# Mutating a nanobody against a Greek key domain

The target is a beta/gamma crystallin 'Greek key' domain-containing protein from Micromonosporaceae, possibly just one domain of it: MRTILAKTTLILAGTAALIGLGATGASAAPTAQAAVADSPLTLGEHQSLSGSTWDYRSTNRAINPEDEASSAYNHSSVAWVLYQHDNFEGRRYCLKPGQRISNLHDSRWDFGDKISSVQRLGVTSCNGYPTF

The starting binder is a nanobody: DVQLVESGGGLVQAGGSLGLSCAASGTISNIRRMGWYRQAPGKQREMVATSFSGLIPVYADSAKGRFTISRDNAKNTVYLQMNSLKPEDTAVYYCNYGILTTSNRSDSYWGQGTQVTVSS

This is the structural model for those sequences.
């Protein structure tokens, strides 16, 4: 009897609403509810952020310039998704908090000079997205 | 026009230490990042350490635990303390500054480099 109640409580607390599942929210996740004052996502023109760079602190459906990034560094406390096309379309990769990619052109990803939109997830997990 | 001048390079025996510095010309504000890169003969230039404004420094795996980047904001100067040097640290070391031109974009500037040679 008590064992059943404990399991029921855990199930409720563990409702797959684990908001972090984000899987269903991923398709709708381009919300602009970015945290003010969090550290940015930085995209860089050249490898290892050695050229011009651009900082993003909130979701941006059409970055300018687009198709320029060869490196990326997620300085923020949350995950970001980098998309091939405007409006969060096309190929995508999630960049975990603190993760950096020195060379987006690496054959593992072939994502250099392709990023056109960026989405701030507001959670630390990349679950539901392909990762680097 | 921004000019960066490295100093502190030289010849040192393996296991030794060397301190590099890089100063920017004139008074410069709004520096987004200061970093050190190196290029050994026949190799591509690689990041060694980068200091972003307000963030914990980033190091290449080869530098972690041996090298320390620091900066003096009043002098617009970045330093690289290199300890436990190895022959494979032999390279030309370049400083690189990213200076904000807008609220979110920085442009890149390079020094001319300073030679570090570590003898065995």
């Amino acid at each position: 009897m008590r064992t059943i109640l404990a399991k029921t409580t855990l199930i409720l607390a563990g409702t797959a609403a684990l908001i972090g599942l984000g899987a269903t929210g991923a398709s709708a996740a381009p919300t602009a509810q970015a945290a003010v004052a969090d550290s940015p996502l930085t995209l860089g023109e050249h490898q290892s952020l050695s050229g011009s760079t651009w900082d993003y602190r909130s979701t941006n459906r059409a970055i300018n310039p687009e198709d320029e990034a060869s490196s990326a560094y997620n300085h923020s406390s949350v995950a970001w998704v980098l998309y091939q096309h405007d409006n969060f379309e096309g190929r995508r990769y999630c960049l975990k908090p603190g993760q950096r990619i020195s060379n987006l052109h690496d054959s593992r990803w072939d994502f250099g000079d392709k990023i056109s939109s960026v989405q701030r997830l507001g959670v630390t997990s990349c679950n539901g997205y392909p990762t680097f | 026009d921004v000019q960066l001048v490295e100093s502190g390079g030289g010849l040192v025996q393996a296991g030794g230490s060397l301190g590099l510095s890089c100063a920017a010309s004139g008074t410069i504000s709004n520096i987004r990042r200061m970093g050190w890169y190196r290029q050994a003969p026949g190799k591509q230039r690689e990041m060694v350490a980068t200091s972003f404004s307000g963030l914990i420094p980033v190091y290449a795996d080869s530098a972690k635990g041996r090298f320390t980047i620091s900066r003096d904001n009043a002098k617009n100067t970045v330093y690289l303390q290199m300890n436990s040097l190895k022959p494979e640290d032999t390279a030309v070391y370049y400083c690189n500054y990213g200076i904000l031109t807008t609220s979110n974009r920085s442009d890149s500037y390079w020094g001319q480099g300073t030679q570090v040679t570590v003898s065995s």

The site includes the target's loop from Gln47 to Ser52, the strand from Thr53 to Tyr56, and a patch around Tyr73, His75 and Arg100. Residues are numbered sequentially along each chain, without an antibody scheme. All structures and outcomes here are computed, with no experiment behind them. Each variant is compared with the parent, the best design so far.

## Polar contacts along the target's loop and strand

The binder's CDR3 residue Asp107 hydrogen-bonds to the target's Ser52. What does Asp107Lys do?

It is predicted to impair binding severely. Lysine only grazes the target's Gly51, and contacts gained elsewhere, including a salt bridge from binder Glu46 to target Arg100, do not compensate. The short carboxylate probably suits the serine hydroxyl better.

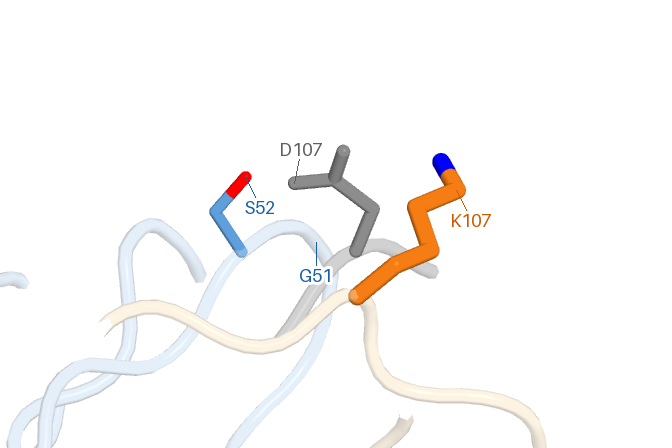
Asp107Lys near Gly51 and Ser52, with the old side chain gray, the new one orange and target residues blue. Throughout, dashed lines are the polar contacts of just the one model drawn; the description keeps to bonds found in a majority of the models.

In CDR1, Arg32 forms a salt bridge with the target's Asp55. How does Arg32Asp fare?

Predicted binding is much weaker. The aspartate pairs with the target's Arg57 but also lies near Asp55, so repulsion likely replaces the original attraction.

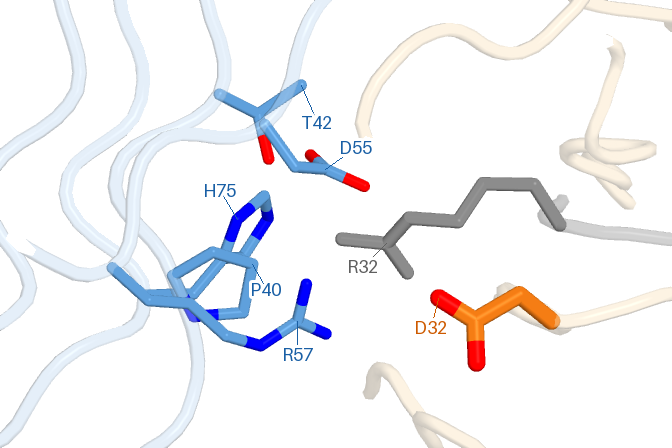
Arg32Asp with the target's Asp55 and Arg57.

What if Asp107Ser puts a small, neutral residue in place of Ser52's hydrogen-bond partner?

This is predicted to impair binding, though less than lysine. Serine merely brushes the target's Gly51 and Ser52. Both replacements lose the hydrogen bond, which suggests that it matters.

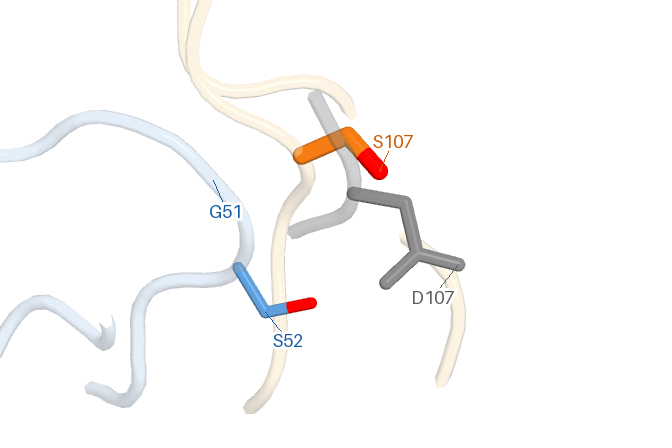
Asp107Ser beside the target's Gly51 and Ser52.

The binder's Tyr59 skims the target's Arg100, while Ser106 pairs backbone to backbone with the target's Thr53 and makes a further hydrogen bond to it. What follows from Tyr59Trp with Ser106Leu?

The pair is predicted to impair binding greatly, and no reliable complex emerges. Leucine might disturb the strand pairing, but either mutation could be responsible.

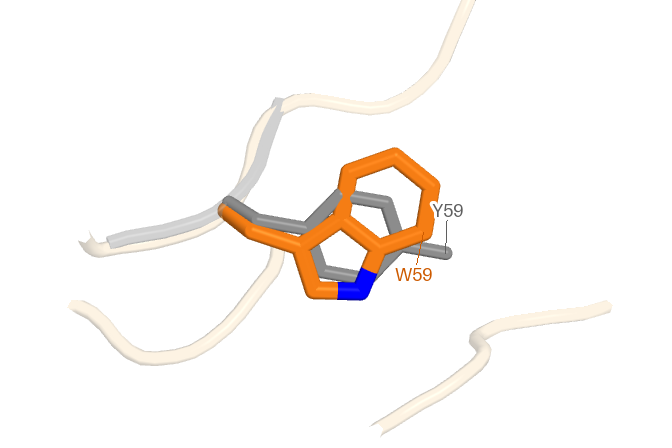
Tyr59Trp laid on the parent's pose, with no target residue close enough to draw.

CDR2's Phe52 rests against the target's Leu49, Tyr73 and His75. What happens when Phe52Leu accompanies Ser106Leu, opposite Thr53?

Predicted binding falls sharply, and the binder's placement is uncertain. Leucine may fill the patch less well than a ring, though Ser106Leu alone could account for the result.

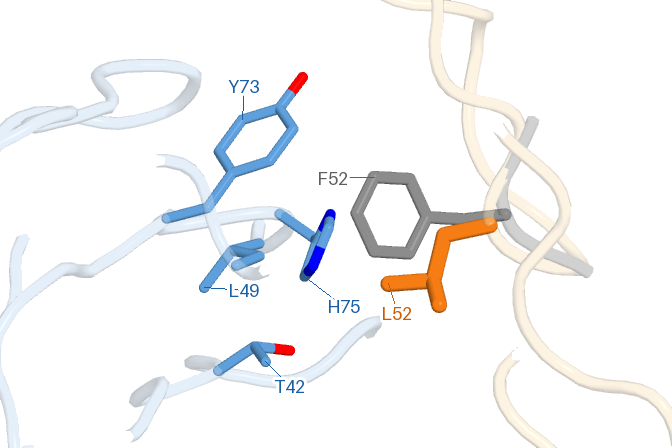
Phe52Leu laid on the parent's pose, near the target's Leu49, Tyr73 and His75.

The binder's Arg105 lies against the target's Trp54, next to the Ser106 pairing with Thr53. How do Arg105Leu and Ser106Gln work together?

They are predicted to impair binding badly, leaving no trustworthy pose. Arginine can lie favorably along an aromatic ring, and glutamine may crowd the strand, but the two effects cannot be separated.

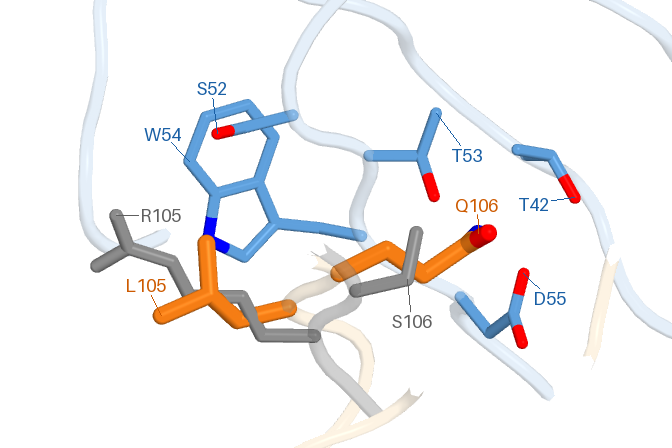
Arg105Leu and Ser106Gln laid on the parent's pose, near the target's Thr53 and Trp54.

What comes of Arg32Asn with Arg105Ser, replacing the arginines that meet the target's Asp55 and Trp54?

The variant is predicted to impair binding. Asn32 hydrogen-bonds to Asp55 and Ser105 still touches Trp54, so both partners remain engaged. A neutral bond and a smaller packing surface are plausibly weaker substitutes.

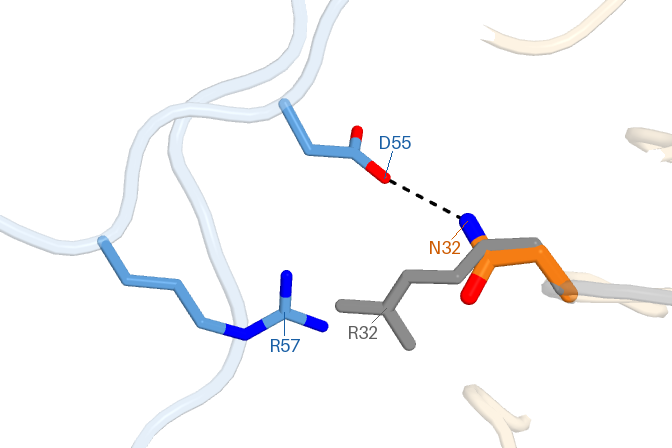
Arg32Asn near the target's Asp55 and Arg57, with the parent laid on the new pose.

## Contacts around the target's Gly51, His75 and Asp55

The binder's Leu55 packs against the target's His75. Its Ser108 hydrogen-bonds to the backbone of target Ser50 and sits against Gly51. What do Leu55Ile and Ser108Gln bring?

Binding is predicted to weaken. Ile55 keeps the His75 contact, while Gln108 touches Gly51 and bonds to its backbone instead, and the binder shifts. The longer glutamine may need extra room, although isoleucine could contribute.

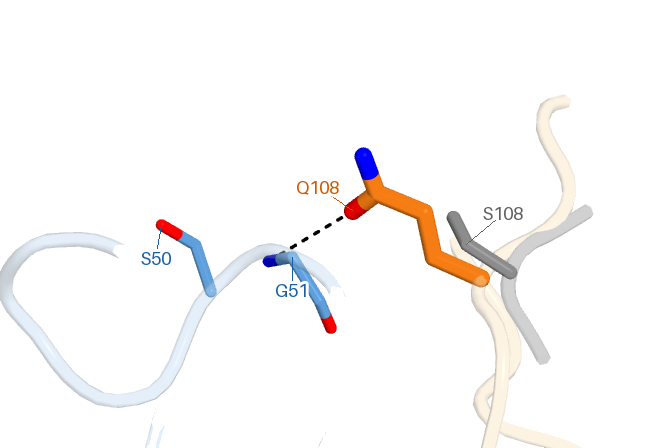
Ser108Gln by the target's Ser50 and Gly51, with the parent laid on the new pose.

Arg32Lys and Asp107Met replace the binder's partners for Asp55 and Ser52. What is the result?

A large loss of binding is predicted, with no dependable pose. Lysine retains the charge, but methionine lacks the carboxylate. Given the earlier results at 107, this says little about lysine itself.

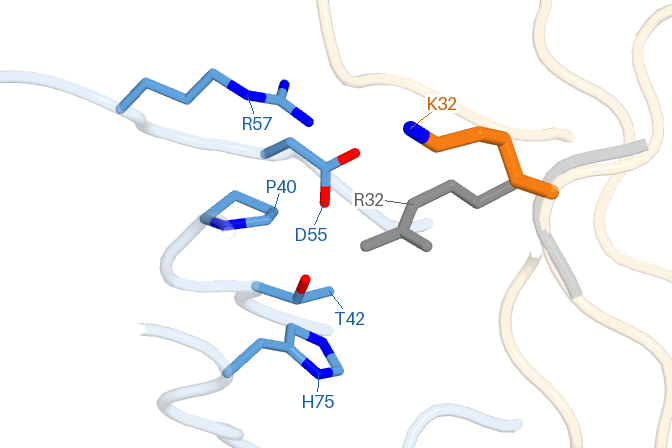
Arg32Lys laid on the parent's pose, near the target's Thr42 and Asp55.

How does Ser108Ala affect the binder, where serine meets the Ser50 backbone and Gly51?

It is predicted to improve binding, and this variant becomes the parent. Alanine still packs against Gly51, and the binder's Asn96 now hydrogen-bonds to the Ser50 backbone. A methyl group seems to fit this spot while a neighbor takes over the polar role.

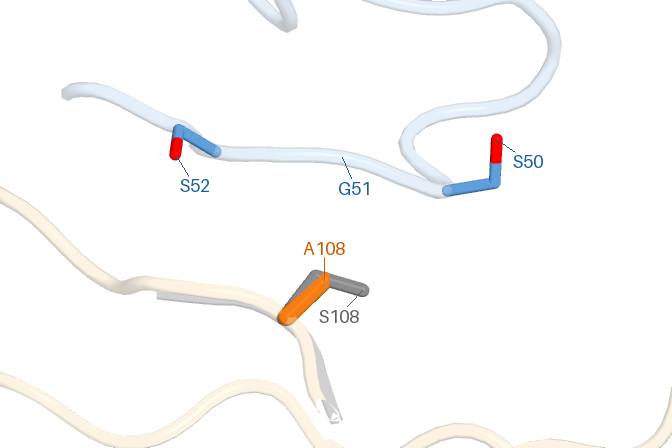
Ser108Ala with the target's Ser50, Gly51 and Ser52.

What about Arg32Ala with Ser106Tyr, at the contacts with the target's Asp55 and Thr53?

These are predicted to impair binding heavily, and the complex cannot be placed reliably. Alanine cannot form the salt bridge, and tyrosine may be too bulky beside the strand.

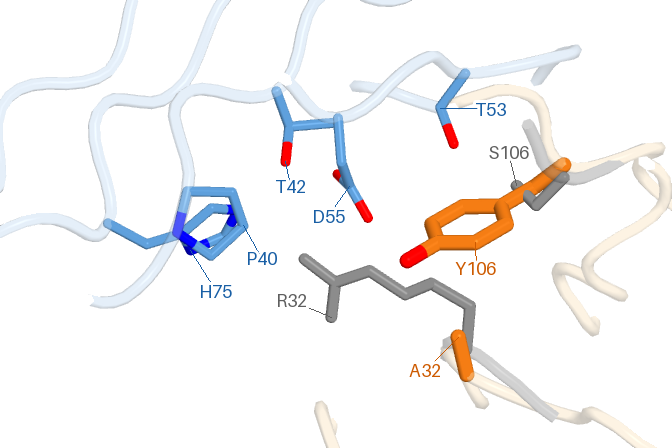
Arg32Ala and Ser106Tyr laid on the parent's pose, near the target's Thr53 and Asp55.

## The periphery of the binding loops

Ile28 in CDR1 has no persistent contact with the target. What does Ile28Val do?

Predicted binding is essentially unchanged, so the parent stays. Valine makes no lasting contact either, and one carbon fewer apparently matters little here.

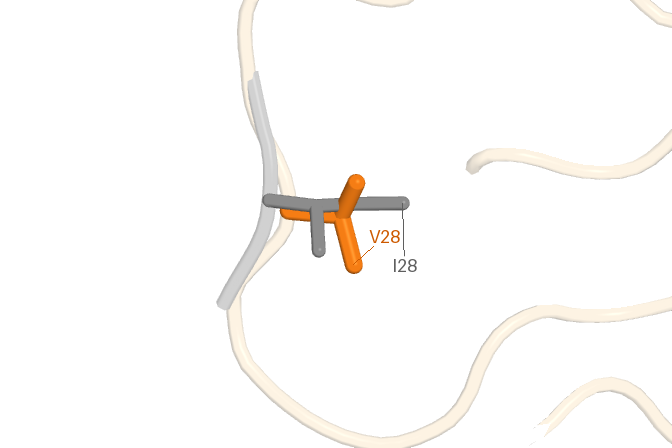
Ile28Val, with no target residue close enough to draw.

Ile56 in CDR2 and Thr101 in CDR3 also lack steady target contacts. What do Ile56Ser and Thr101Val do?

Together they are predicted to improve binding, and both pass into the new parent. Neither gains a stable contact, and the binder's Ser106 loses its extra hydrogen bond to Thr53 while keeping the backbone pairing. The contacts do not explain the gain, and neither mutation can be credited alone.

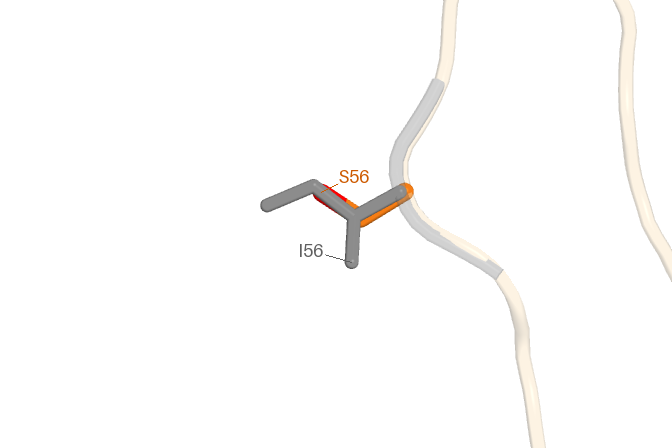
Ile56Ser, with no target residue close enough to draw.

## The target's strand edge and aromatic patch

In this parent, Arg32 hydrogen-bonds to the target's Thr42 as well as bridging to Asp55, and Ser106 pairs with Thr53. How do Arg32His and Ser106Thr fare?

They are predicted to impair binding markedly. The pose moves and histidine scarcely reaches Asp55, while threonine keeps the pairing and adds a hydrogen bond to Thr53. Losing arginine's contacts is the likelier cause, though threonine is not tested alone.

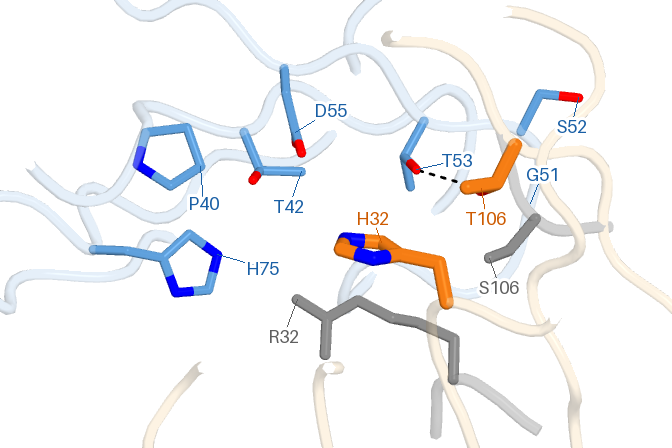
Arg32His and Ser106Thr with the target's Thr42, Thr53 and Asp55.

The binder's Phe52 covers Leu49, Tyr73 and His75, with Leu55 also on His75. What follows from Phe52Asn and Leu55Tyr?

Much poorer binding is predicted. Asn52 retains only His75, and Tyr55 packs against the target's Ser39 and Pro40 instead. The pair probably leaves too much of the original patch uncovered.

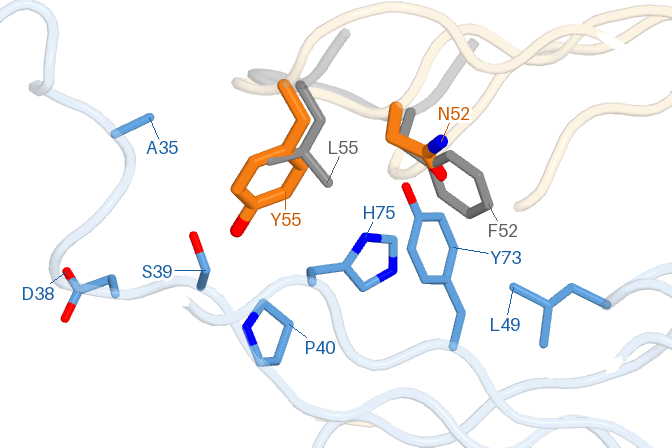
Phe52Asn and Leu55Tyr with the target's Ser39, Pro40, Leu49, Tyr73 and His75.

CDR1's Arg33 hydrogen-bonds to the target's Thr53 and to the backbone of Leu49 and Gly51, while Arg105 lies on Trp54. What do Arg33Leu and Arg105Phe change?

They are predicted to impair binding strongly. Leu33 only packs against Ser50, and Phe105 touches Ser52 and Trp54. The binder shifts, losing contacts that include the bond from its Tyr37 to the target's Ser48 backbone. Arg33's hydrogen bonds may hold the pose, although phenylalanine could share the responsibility.

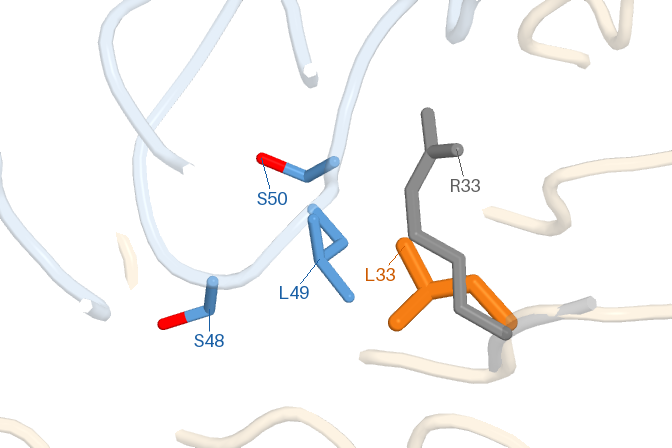
Arg33Leu near the target's Ser48, Leu49 and Ser50, with the parent laid on the new pose.

The binder's Ser106 pairs with Thr53 through its backbone. What happens with Ser106Gly?

Predicted binding drops steeply, and no credible pose remains. Glycine keeps the backbone atoms, but its flexibility may loosen the paired strand. Since larger residues also appear only in poorer variants, serine may offer a useful balance of size and restraint.

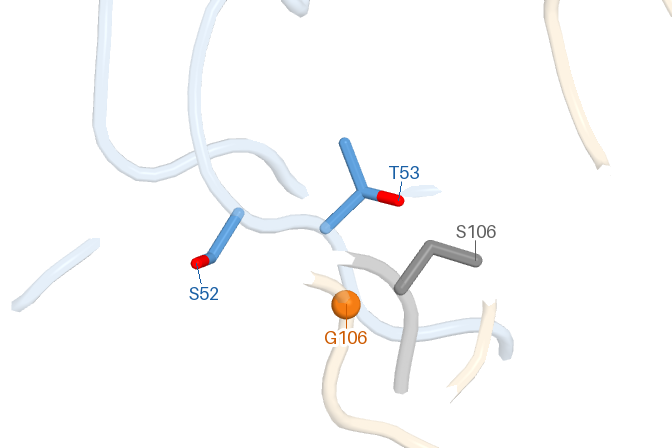
Ser106Gly laid on the parent's pose, near the target's Ser52 and Thr53.

## What the target favors

The best design carries Ile56Ser, Thr101Val and Ser108Ala. It has a confidently modelled interface and is predicted to bind far better than the start.

Its sequence is: DVQLVESGGGLVQAGGSLGLSCAASGTISNIRRMGWYRQAPGKQREMVATSFSGLSPVYADSAKGRFTISRDNAKNTVYLQMNSLKPEDTAVYYCNYGILVTSNRSDAYWGQGTQVTVSS

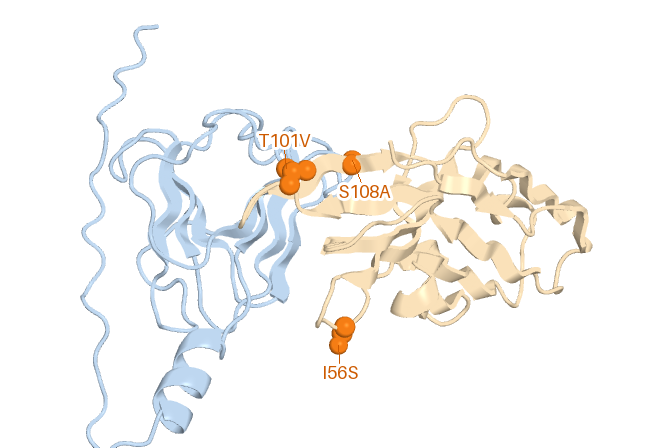
The final complex, with the target pale blue, the binder pale orange and side chains that differ from the start as orange spheres.

The predictions favor a CDR3 that runs along the target's strand, with binder Asn104 and Ser106 pairing with the backbone of Asp55 and Thr53. They favor serine at 106, aspartate at 107 for the target's Ser52, and a small alanine at 108 against Gly51. Arginine suits binder position 32, opposite Asp55. It also appears to suit 33, bonding to the loop backbone, and 105, against Trp54, though those two are only changed in pairs.

On the CDR2 side, the models favor aromatic Phe52 and aliphatic Leu55 over the target's His75 patch, again on paired evidence. Binder Val58 on Tyr73 and Arg100, and Tyr37 and Trp110 on Ser50, add untested packing. Ser56 with Val101 is favored without steady contact.

The predictions argue against a negative charge facing Asp55, losing the carboxylate at 107, and glycine at 106. More tentatively, they discourage bulky residues at 106 or 108 and giving up Arg33's hydrogen bonds.